# Editing a minibinder against a phage tape measure domain protein

The target was a bacteriophage tail tape measure C-terminal domain-containing protein from Alphaproteobacteria.

Target sequence: MGLDVGSLVQDMLGAGKAVLNQDLPALRGFSEQQLEAIARQAILIAEGVADGSIDPATRDYFLKSLAEMTRSFVNTLAGLAAVTAEKLWNGIVGVLWGAINKATGLNLFPPAGGGGS

Starting binder sequence: EEEKSSVSERFILKLAEAFIDIVDDFKSQIQRLLKDASDDERDYLEDIRERMLAKFSALFDFLLQQVGNSEDTDDLRERFRYILSRYRIRKKDK

Backbone model:
């Protein structure tokens, strides 16, 4: 039952469905490969933090990278499928940071998704 | 100590390889969407592409600076530059 790509992808799909009331794979601009890659990156970051392979400064940079990957995914959907970017962002990023916190024991807050920081 | 240079370097390289895969997927997705995009969608997708490629390039350079310059990182830099050059070539053709 650990954190794995398939489970994290399913959690992100479920969060997207909950906030948009639509199945993400039915939306124009959806890429399952991007979502899987985002999940894999989150898992790698969590593993590196948990086993001490990366320090906090490097961790924070990788988390910024993960946020930019997620923002690209969200913005593509928002522009092509007319969905609310902020709602989708909050759902997806909540799953990602929640999974990282669970795996590492940390209490990281997910970044804001709107027009601000 | 070797722990920092071997273990964390190896792990950072794994993250950089995963990052290259995402950039490559993103490039491919944008090119596919541009094929049947309306004029408004084309402008939006090109803006997303420009912004994300600039951010990805900066983040990729940072990731590789964490491990320094080595033979392992030369392959990743070459692959990343190749991806970016092909993207610019396709944009130029349009």
């Amino acid at each position: 039952m650990g954190l794995d790509v398939g489970s994290l992808v399913q959690d992100m799909l479920g969060a997207g469905k909950a906030v948009l009331n639509q199945d993400l794979p039915a939306l124009r601009g959806f890429s399952e490969q991007q979502l899987e890659a985002i999940a894999r990156q989150a898992i790698l970051i969590a593993e590196g933090v948990a086993d001490g392979s990366i320090d906090p400064a490097t961790r924070d940079y990788f988390l910024k990278s993960l946020a930019e990957m997620t923002r690209s995914f969200v913005n593509t959907l928002a522009g092509l499928a007319a969905v609310t970017a902020e709602k989708l962002w909050n759902g997806i990023v909540g799953v990602l940071w929640g999974a990282i916190n669970k795996a590492t024991g940390l209490n990281l807050f997910p970044p804001a998704g709107g027009g601000g920081s | 100590e070797e722990e920092k240079s071997s273990v964390s370097e190896r792990f950072i390289l794994k993250l950089a390889e995963a990052f290259i895969d995402i950039v490559d997927d993103f490039k491919s997705q944008i090119q596919r969407l541009l094929k049947d995009a309306s004029d408004d969608e084309r402008d939006y997708l090109e803006d997303i592409r420009e912004r994300m490629l600039a951010k990805f390039s900066a983040l990729f350079d940072f990731l590789l600076q964490q491990v320094g310059n080595s033979e392992d990182t030369d392959d990743l830099r070459e692959r990343f530059r190749y991806i970016l050059s092909r993207y610019r070539i396709r944009k130029k053709d349009k």

Every structure and binding outcome described here was computed, not measured.

## Candidate 1: leucine 15 to threonine, glutamate 41 to arginine

In the starting binder, the first working design, Leu15 lay against target Leu44 and Phe62, and Glu41 formed a salt bridge with target Arg28. The thing to know about these edits is that they greatly weakened the predicted interaction. No reliable pose emerged, and both were dropped. Arginine probably repelled Arg28, and threonine may have underfilled a hydrophobic patch, but neither was tested alone.

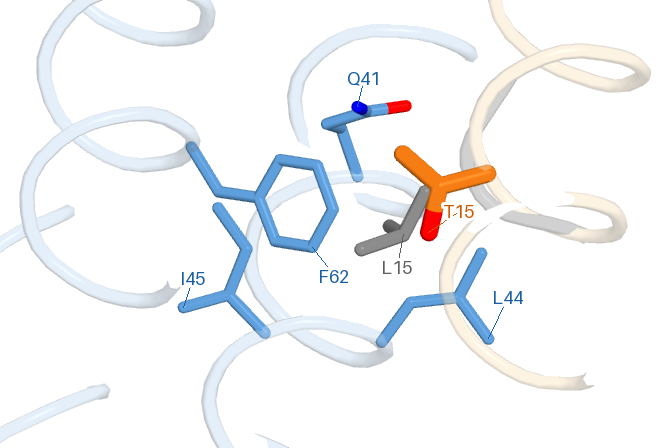
Leucine 15 to threonine, overlaid on the earlier pose, with the old side chain gray, the new orange, and target Gln41, Leu44, Ile45 and Phe62 blue. In every panel, a dashed line is a polar contact in that particular model; the text follows the consensus of the predictions, so the two can differ.

## Candidate 2: alanine 37 to glutamate, methionine 52 to arginine

Binder Ala37, in a loop, grazed target Arg28, while Met52 on helix 2 rested against target Glu68 and Ser72. Once these edits were made, the modelled interaction was severely undermined, and they were discarded. The binder could not be placed with confidence, so a penalty for burying arginine's charge is only a guess.

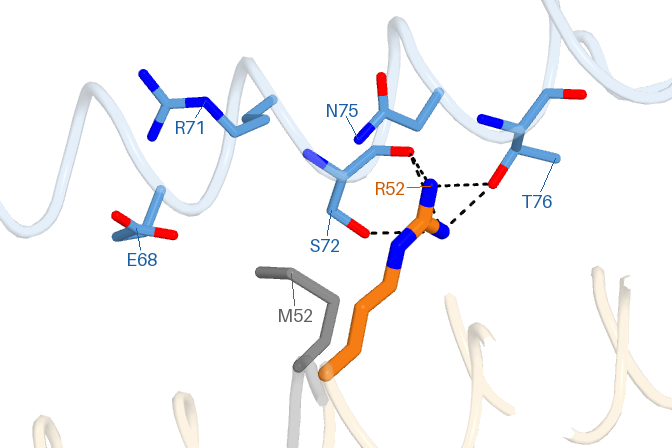
Methionine 52 to arginine, near target Glu68, Arg71 and Ser72.

## Candidate 3: phenylalanine 11 to arginine, alanine 18 to asparagine, phenylalanine 19 to arginine, leucine 63 to isoleucine

On binder helix 1, Phe11 covered a target patch including Leu44, Glu47 and Ile54, Ala18 hardly reached target Gln41 and Leu44, and Phe19 met target Met69. Binder Leu63 touched target Phe62. These edits left a stronger predicted binder, which became the working design.

Arg11 formed salt bridges with target Glu47 and Asp51, and Asn18 hydrogen-bonded to target Arg40, Gln41 and the Ala37 backbone. Arg19 bonded to target Ser65, while Ile63 made no lasting contact. Better polar pairing plausibly helped, though no single edit could be credited.

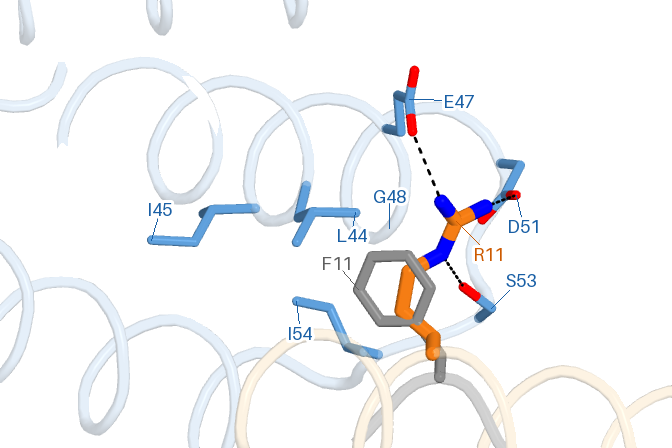
Phenylalanine 11 to arginine, near target Glu47, Asp51 and Ser53.

## Candidate 4: lysine 4 to tyrosine, glutamine 29 to methionine, leucine 59 to phenylalanine, phenylalanine 62 to tryptophan

Binder Lys4 and Gln29 hydrogen-bonded to the target backbone at Gly52 and Gly29, while binder Leu59 and Phe62 leaned on target Tyr61 and Phe62. The computed verdict was that the edits were inconsequential, and none was kept. Both backbone bonds disappeared, perhaps offset by Met29 settling against target Ser31 and Thr76. The larger aromatics found little new surface.

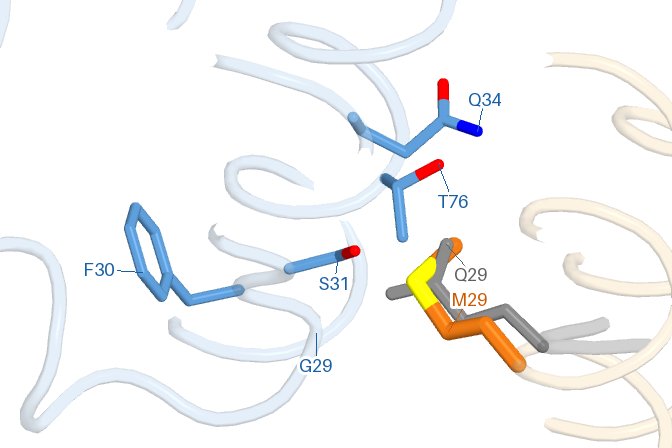
Glutamine 29 to methionine, near target Gly29, Ser31 and Thr76.

## Candidate 5: arginine 11 to threonine, phenylalanine 26 to asparagine

Binder Arg11 paired with target Glu47 and Asp51, and Phe26 touched target Gln34 and Ser72. Built into the working design, the edits preserved predicted binding but were not adopted. Thr11 lost the salt bridges yet kept a hydrogen bond to target Ser53, and Asn26 scarcely reached the target. Apparently neither those bridges nor the ring was essential.

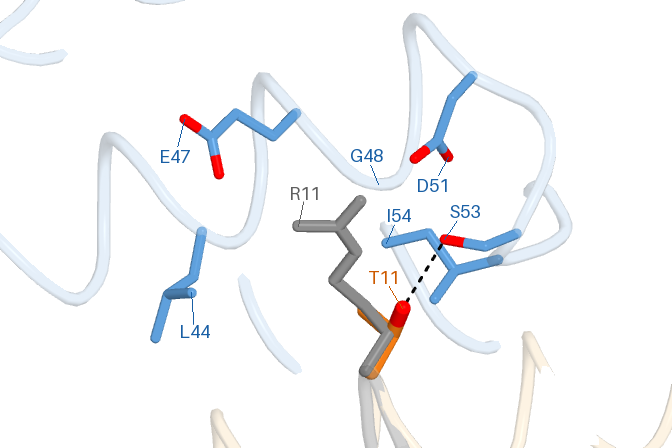
Arginine 11 to threonine, beside target Glu47, Asp51 and Ser53.

## Candidate 6: tyrosine 44 to phenylalanine, leucine 59 to alanine

On binder helix 2, Tyr44 hydrogen-bonded to the target's Asn75 backbone, and Leu59 contacted target Tyr61 and Phe62. This candidate was classed as neutral for predicted affinity and set aside. Phe44 traded the bond for packing against target Thr76, Gly79 and Leu80, while Ala59 still reached Tyr61, which may explain the tolerance.

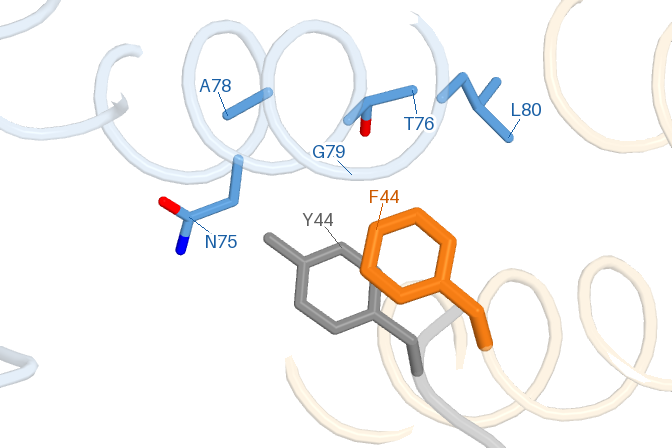
Tyrosine 44 to phenylalanine, near target Asn75, Gly79 and Leu80.

## Candidate 7: arginine 19 to phenylalanine, tyrosine 44 to methionine, leucine 59 to glutamine

Binder Arg19 bonded to target Ser65, Tyr44 to the target's Asn75 backbone, and Leu59 sat against target Tyr61 and Phe62. The point about these edits is that they strengthened the predicted interaction, and all were carried forward. Phe19 lay on target Met69, Met44 on target Gly79 and Leu80, and Gln59 took over the bond to Ser65. The set may have matched polar and greasy partners better.

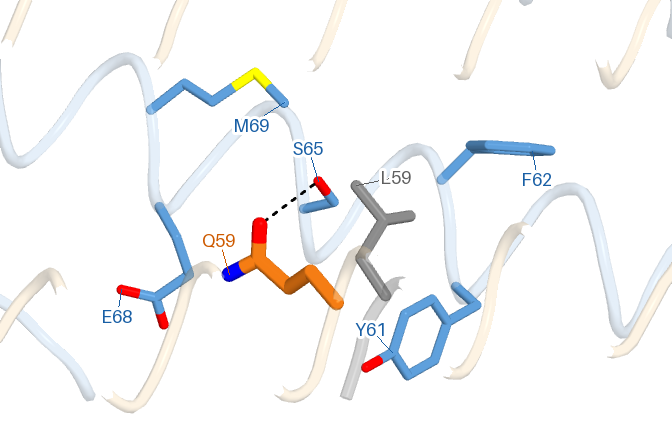
Leucine 59 to glutamine, near target Tyr61, Ser65 and Glu68.

## Candidate 8: arginine 11 to histidine, asparagine 18 to aspartate, glutamate 41 to aspartate

Binder Arg11 paired with target Glu47 and Asp51, Asn18 bonded to target Ala37 and Gln41, and Glu41 paired with target Arg28. With the edits made, the modelled interaction was badly undermined, and they were rejected. His11 lost its salt bridges. Asp18 gained one with target Arg40 but lost its hydrogen bonds, probably for want of an amide donor. Asp41 seemed too short to reach Arg28.

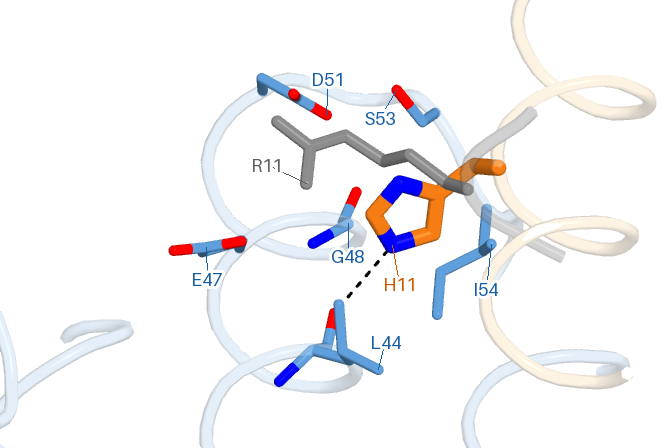
Arginine 11 to histidine, beside target Leu44, Glu47 and Asp51.

## Candidate 9: glutamate 41 to tyrosine, phenylalanine 62 to valine

Binder Glu41 engaged target Arg28 and Leu80, and binder Phe62 touched target Tyr61. The edits left a weaker predicted binder and were not retained. Tyr41 bonded to the target's Thr76 backbone, and Val62 still met Tyr61, making the lost Arg28 salt bridge the likelier cause.

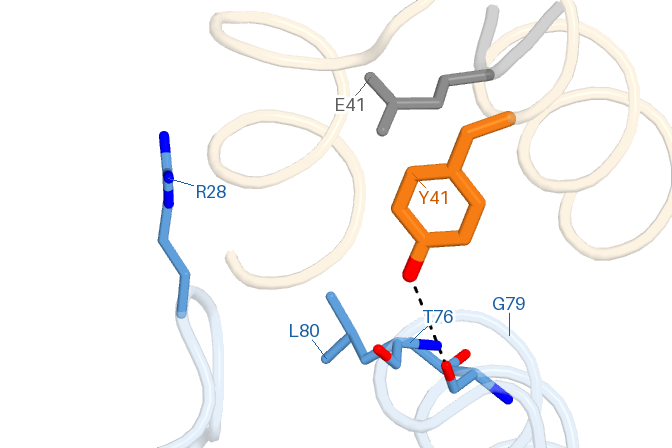
Glutamate 41 to tyrosine, near target Arg28, Thr76 and Leu80.

## Candidate 10: isoleucine 22 to valine, phenylalanine 62 to valine

Binder Ile22 nestled among target Ala37, Gln41 and Met69, and binder Phe62 met target Tyr61. The computed verdict was little change, so the working design stood. Val22 lost only Gln41, and Val62 kept Tyr61. Tolerance of Val62 here pointed further to Tyr41 as the previous candidate's problem.

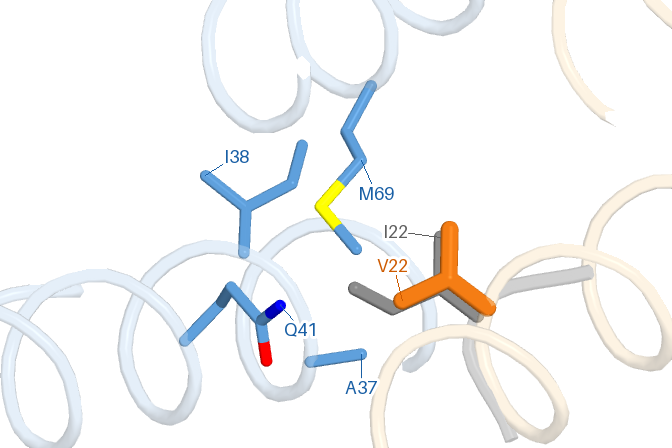
Isoleucine 22 to valine, near target Ala37, Gln41 and Met69.

## Candidate 11: leucine 33 to alanine, isoleucine 63 to leucine

Binder Leu33 touched target Gly29 and Leu80, and Ile63 now reached target Phe62. Introduced into the working design, the edits maintained predicted binding and went no further. Ala33 retained Leu80 and Leu63 retained Phe62. A new salt bridge from binder Asp36 to target Arg28 may have offset the lost bulk.

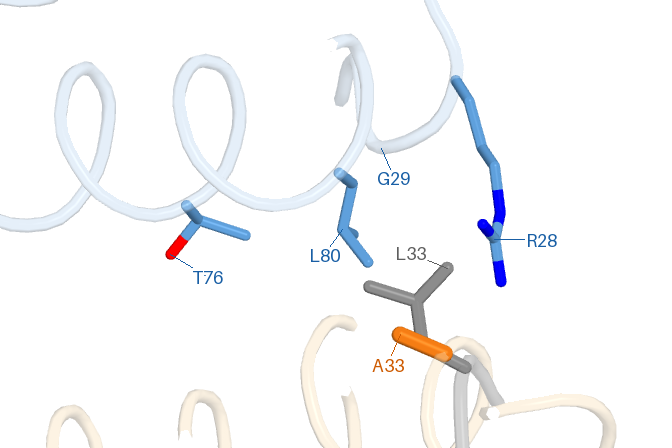
Leucine 33 to alanine, near target Arg28, Gly29 and Leu80.

## Candidate 12: lysine 14 to tyrosine, lysine 55 to valine

Binder Lys14 lay along target Leu44, and Lys55 brushed target Glu68. The prediction classed this pair as strongly affinity-reducing, and it was dropped. Tyr14 and Val55 packed against those same partners, so the contacts did not explain the loss. Removing two positive charges near an acidic surface is one possibility.

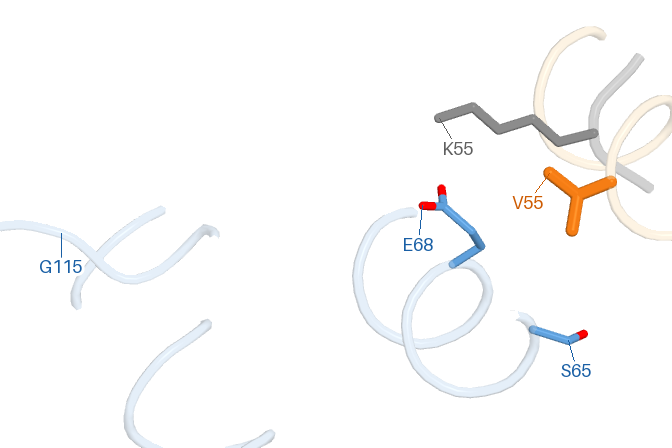
Lysine 55 to valine, near target Ser65 and Glu68.

## Candidate 13: aspartate 25 to alanine, serine 85 to alanine

Binder Asp25 skimmed target Gln33, Gln34 and Ala37, while Ser85 on helix 3 had no stable target contact. What mattered about these edits was that they strengthened the predicted interaction, and both joined the working design. Ala25 fitted against Gln33 and Gln34, and Ala85 stayed out of contact. Shedding an unpaired charge or stabilizing the helices could each have contributed.

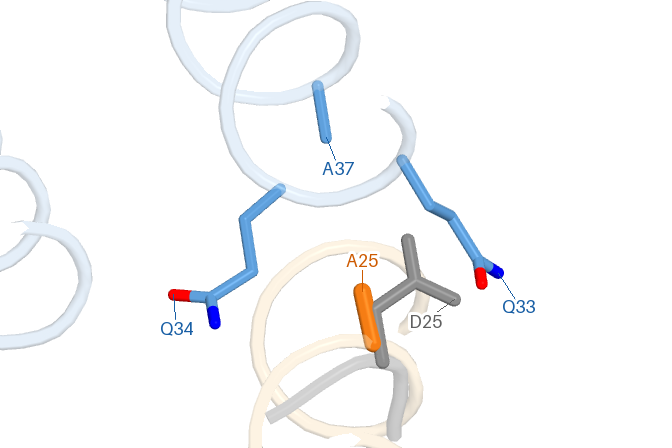
Aspartate 25 to alanine, near target Gln33, Gln34 and Ala37.

## Candidate 14: asparagine 18 to histidine, isoleucine 22 to leucine, alanine 25 to aspartate, phenylalanine 56 to tyrosine

Binder Asn18 bonded to target Ala37, Arg40 and Gln41. Binder Ile22 and Phe56 shared target Met69, and Ala25 met target Gln33 and Gln34. Once the edits were in, the computed interaction was greatly undermined, and none survived. His18 lost the hydrogen bonds, Asp25 made only glancing contact, and Tyr56 lost target Ser72. Leu22 kept its partners, so the broken network at 18 seemed a likelier cause.

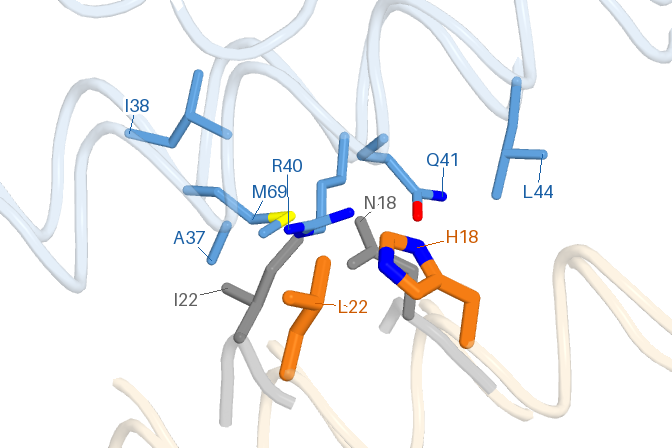
Isoleucine 22 to leucine and asparagine 18 to histidine, near target Ala37, Arg40, Gln41 and Met69.

## Candidate 15: asparagine 18 to glutamine, glutamate 41 to serine, methionine 52 to phenylalanine, phenylalanine 62 to leucine

Binder Asn18 held its network around target Gln41, and Glu41 paired with target Arg28. Binder Met52 and Phe62 touched target Ser72 and Tyr61, respectively. The edits left a far weaker predicted binder and were abandoned. There was no dependable pose to inspect, but glutamine may have overshot the network, and serine could not supply a salt bridge.

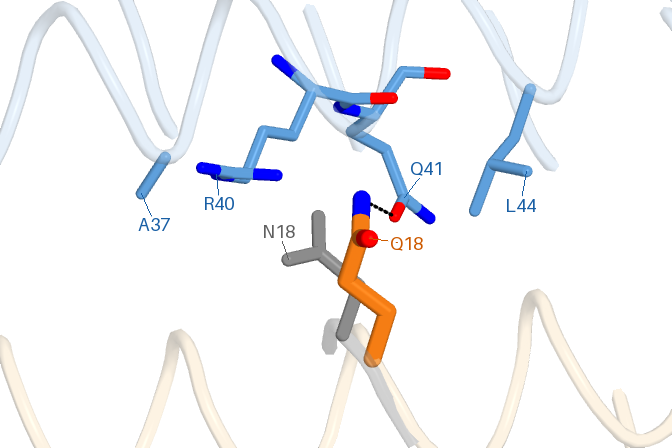
Asparagine 18 to glutamine, near target Ala37, Arg40 and Gln41.

## Candidate 16: isoleucine 22 to valine, leucine 33 to asparagine, isoleucine 63 to valine

Binder Ile22 contacted target Ala37, Gln41 and Met69, Leu33 target Arg28, Gly29 and Thr76, and Ile63 target Phe62. The modelled verdict was no real difference, leaving the working design unchanged. Both valines kept hydrophobic contacts, and Asn33 hydrogen-bonded to the Arg28 backbone, apparently an even trade.

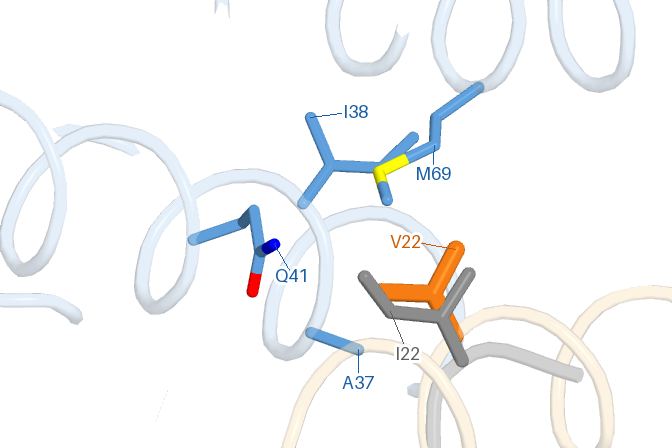
Isoleucine 22 to valine, beside target Ala37, Ile38 and Met69.

## Candidate 17: glutamate 1 to serine, isoleucine 12 to histidine, methionine 44 to tyrosine, threonine 73 to valine

Binder Ile12 touched target Phe62, whereas binder Glu1, Thr73 and by now Met44 had no persistent target contact. Engineered into the working design, the edits tightened predicted binding and were kept. His12 still met Phe62, Ser1 and Val73 remained unengaged, and Tyr44 regained the target's Asn75 backbone and Gly79. That renewed contact may have helped, although earlier candidates had managed without tyrosine.

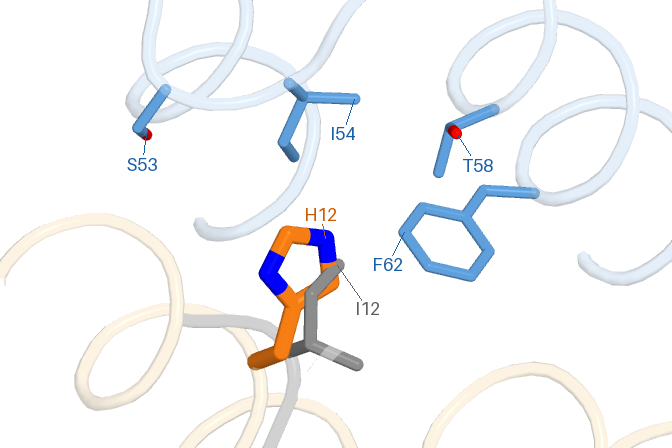
Isoleucine 12 to histidine, near target Ile54, Thr58 and Phe62.

## Candidate 18: phenylalanine 19 to tyrosine, leucine 33 to aspartate, aspartate 36 to glutamine, phenylalanine 62 to lysine

Binder Phe19 met target Met69, Leu33 met target Gly29 and Leu80, and the Asp36 backbone bonded to target Arg28. Binder Phe62 covered target Thr58, Tyr61 and Phe62. This candidate was classed as sharply reducing predicted affinity and was discarded. Tyr19 kept Met69, but Asp33 lost Gly29, Gln36 lost the bond, and Lys62 retained only Tyr61. Putting charges against hydrophobic surfaces was probably costly.

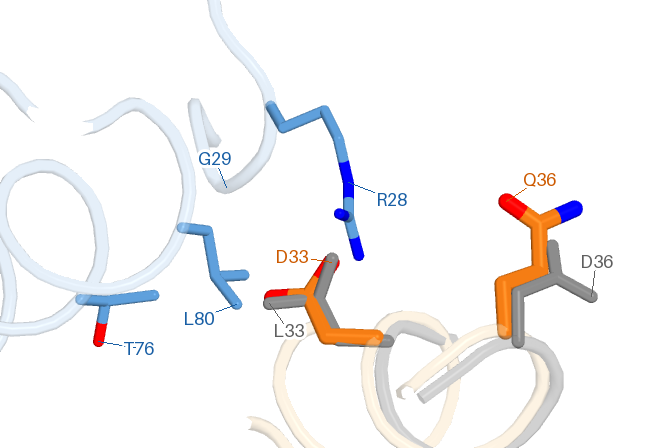
Leucine 33 to aspartate and aspartate 36 to glutamine, near target Arg28, Gly29 and Leu80.

## The final design

Candidate 17 was the best overall, with a confidently modelled interface and far better predicted binding than the start. It carried Ser1, Arg11, His12, Asn18, Ala25, Gln59, Ile63, Val73 and Ala85, while Phe19 and Tyr44 had been edited and then restored.

Final binder sequence: SEEKSSVSERRHLKLAENFIDIVDAFKSQIQRLLKDASDDERDYLEDIRERMLAKFSAQFDFILQQVGNSEDVDDLRERFRYILARYRIRKKDK

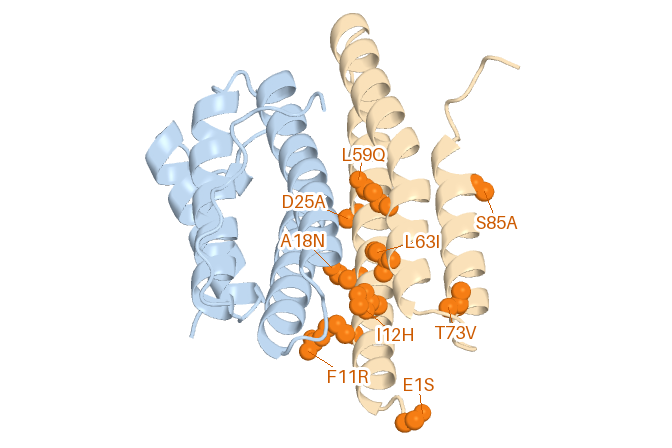
The final complex, with the target pale blue, the binder pale orange and side chains differing from the start as orange spheres.

## What this target wants from a binder

The predictions favored two helices combining hydrophobic packing with well-placed polar groups. The strongest cases were binder Asn18, bonding to target Ala37, Arg40 and Gln41, and binder Glu41, pairing with target Arg28. Every candidate that replaced either fared worse, though always alongside other edits.

For packing, the models favored binder Leu15 against target Leu44 and Phe62, and binder Phe19, Ile22, Met52 and Phe56 around target Met69. Improved designs also had a small Ala25, a Gln59 bonding to target Ser65, and a residue at 44 able to reach target Gly79. Binder Arg11 suited target Glu47 and Asp51, although threonine served too, and binder positions 22, 62 and 63 accepted valine.

The predictions argued against making binder position 15 polar, placing charges at 33, 52 or 62, restoring aspartate at 25, or removing Lys14 and Lys55 together. Each of these cautions was inferred from edits made in combination.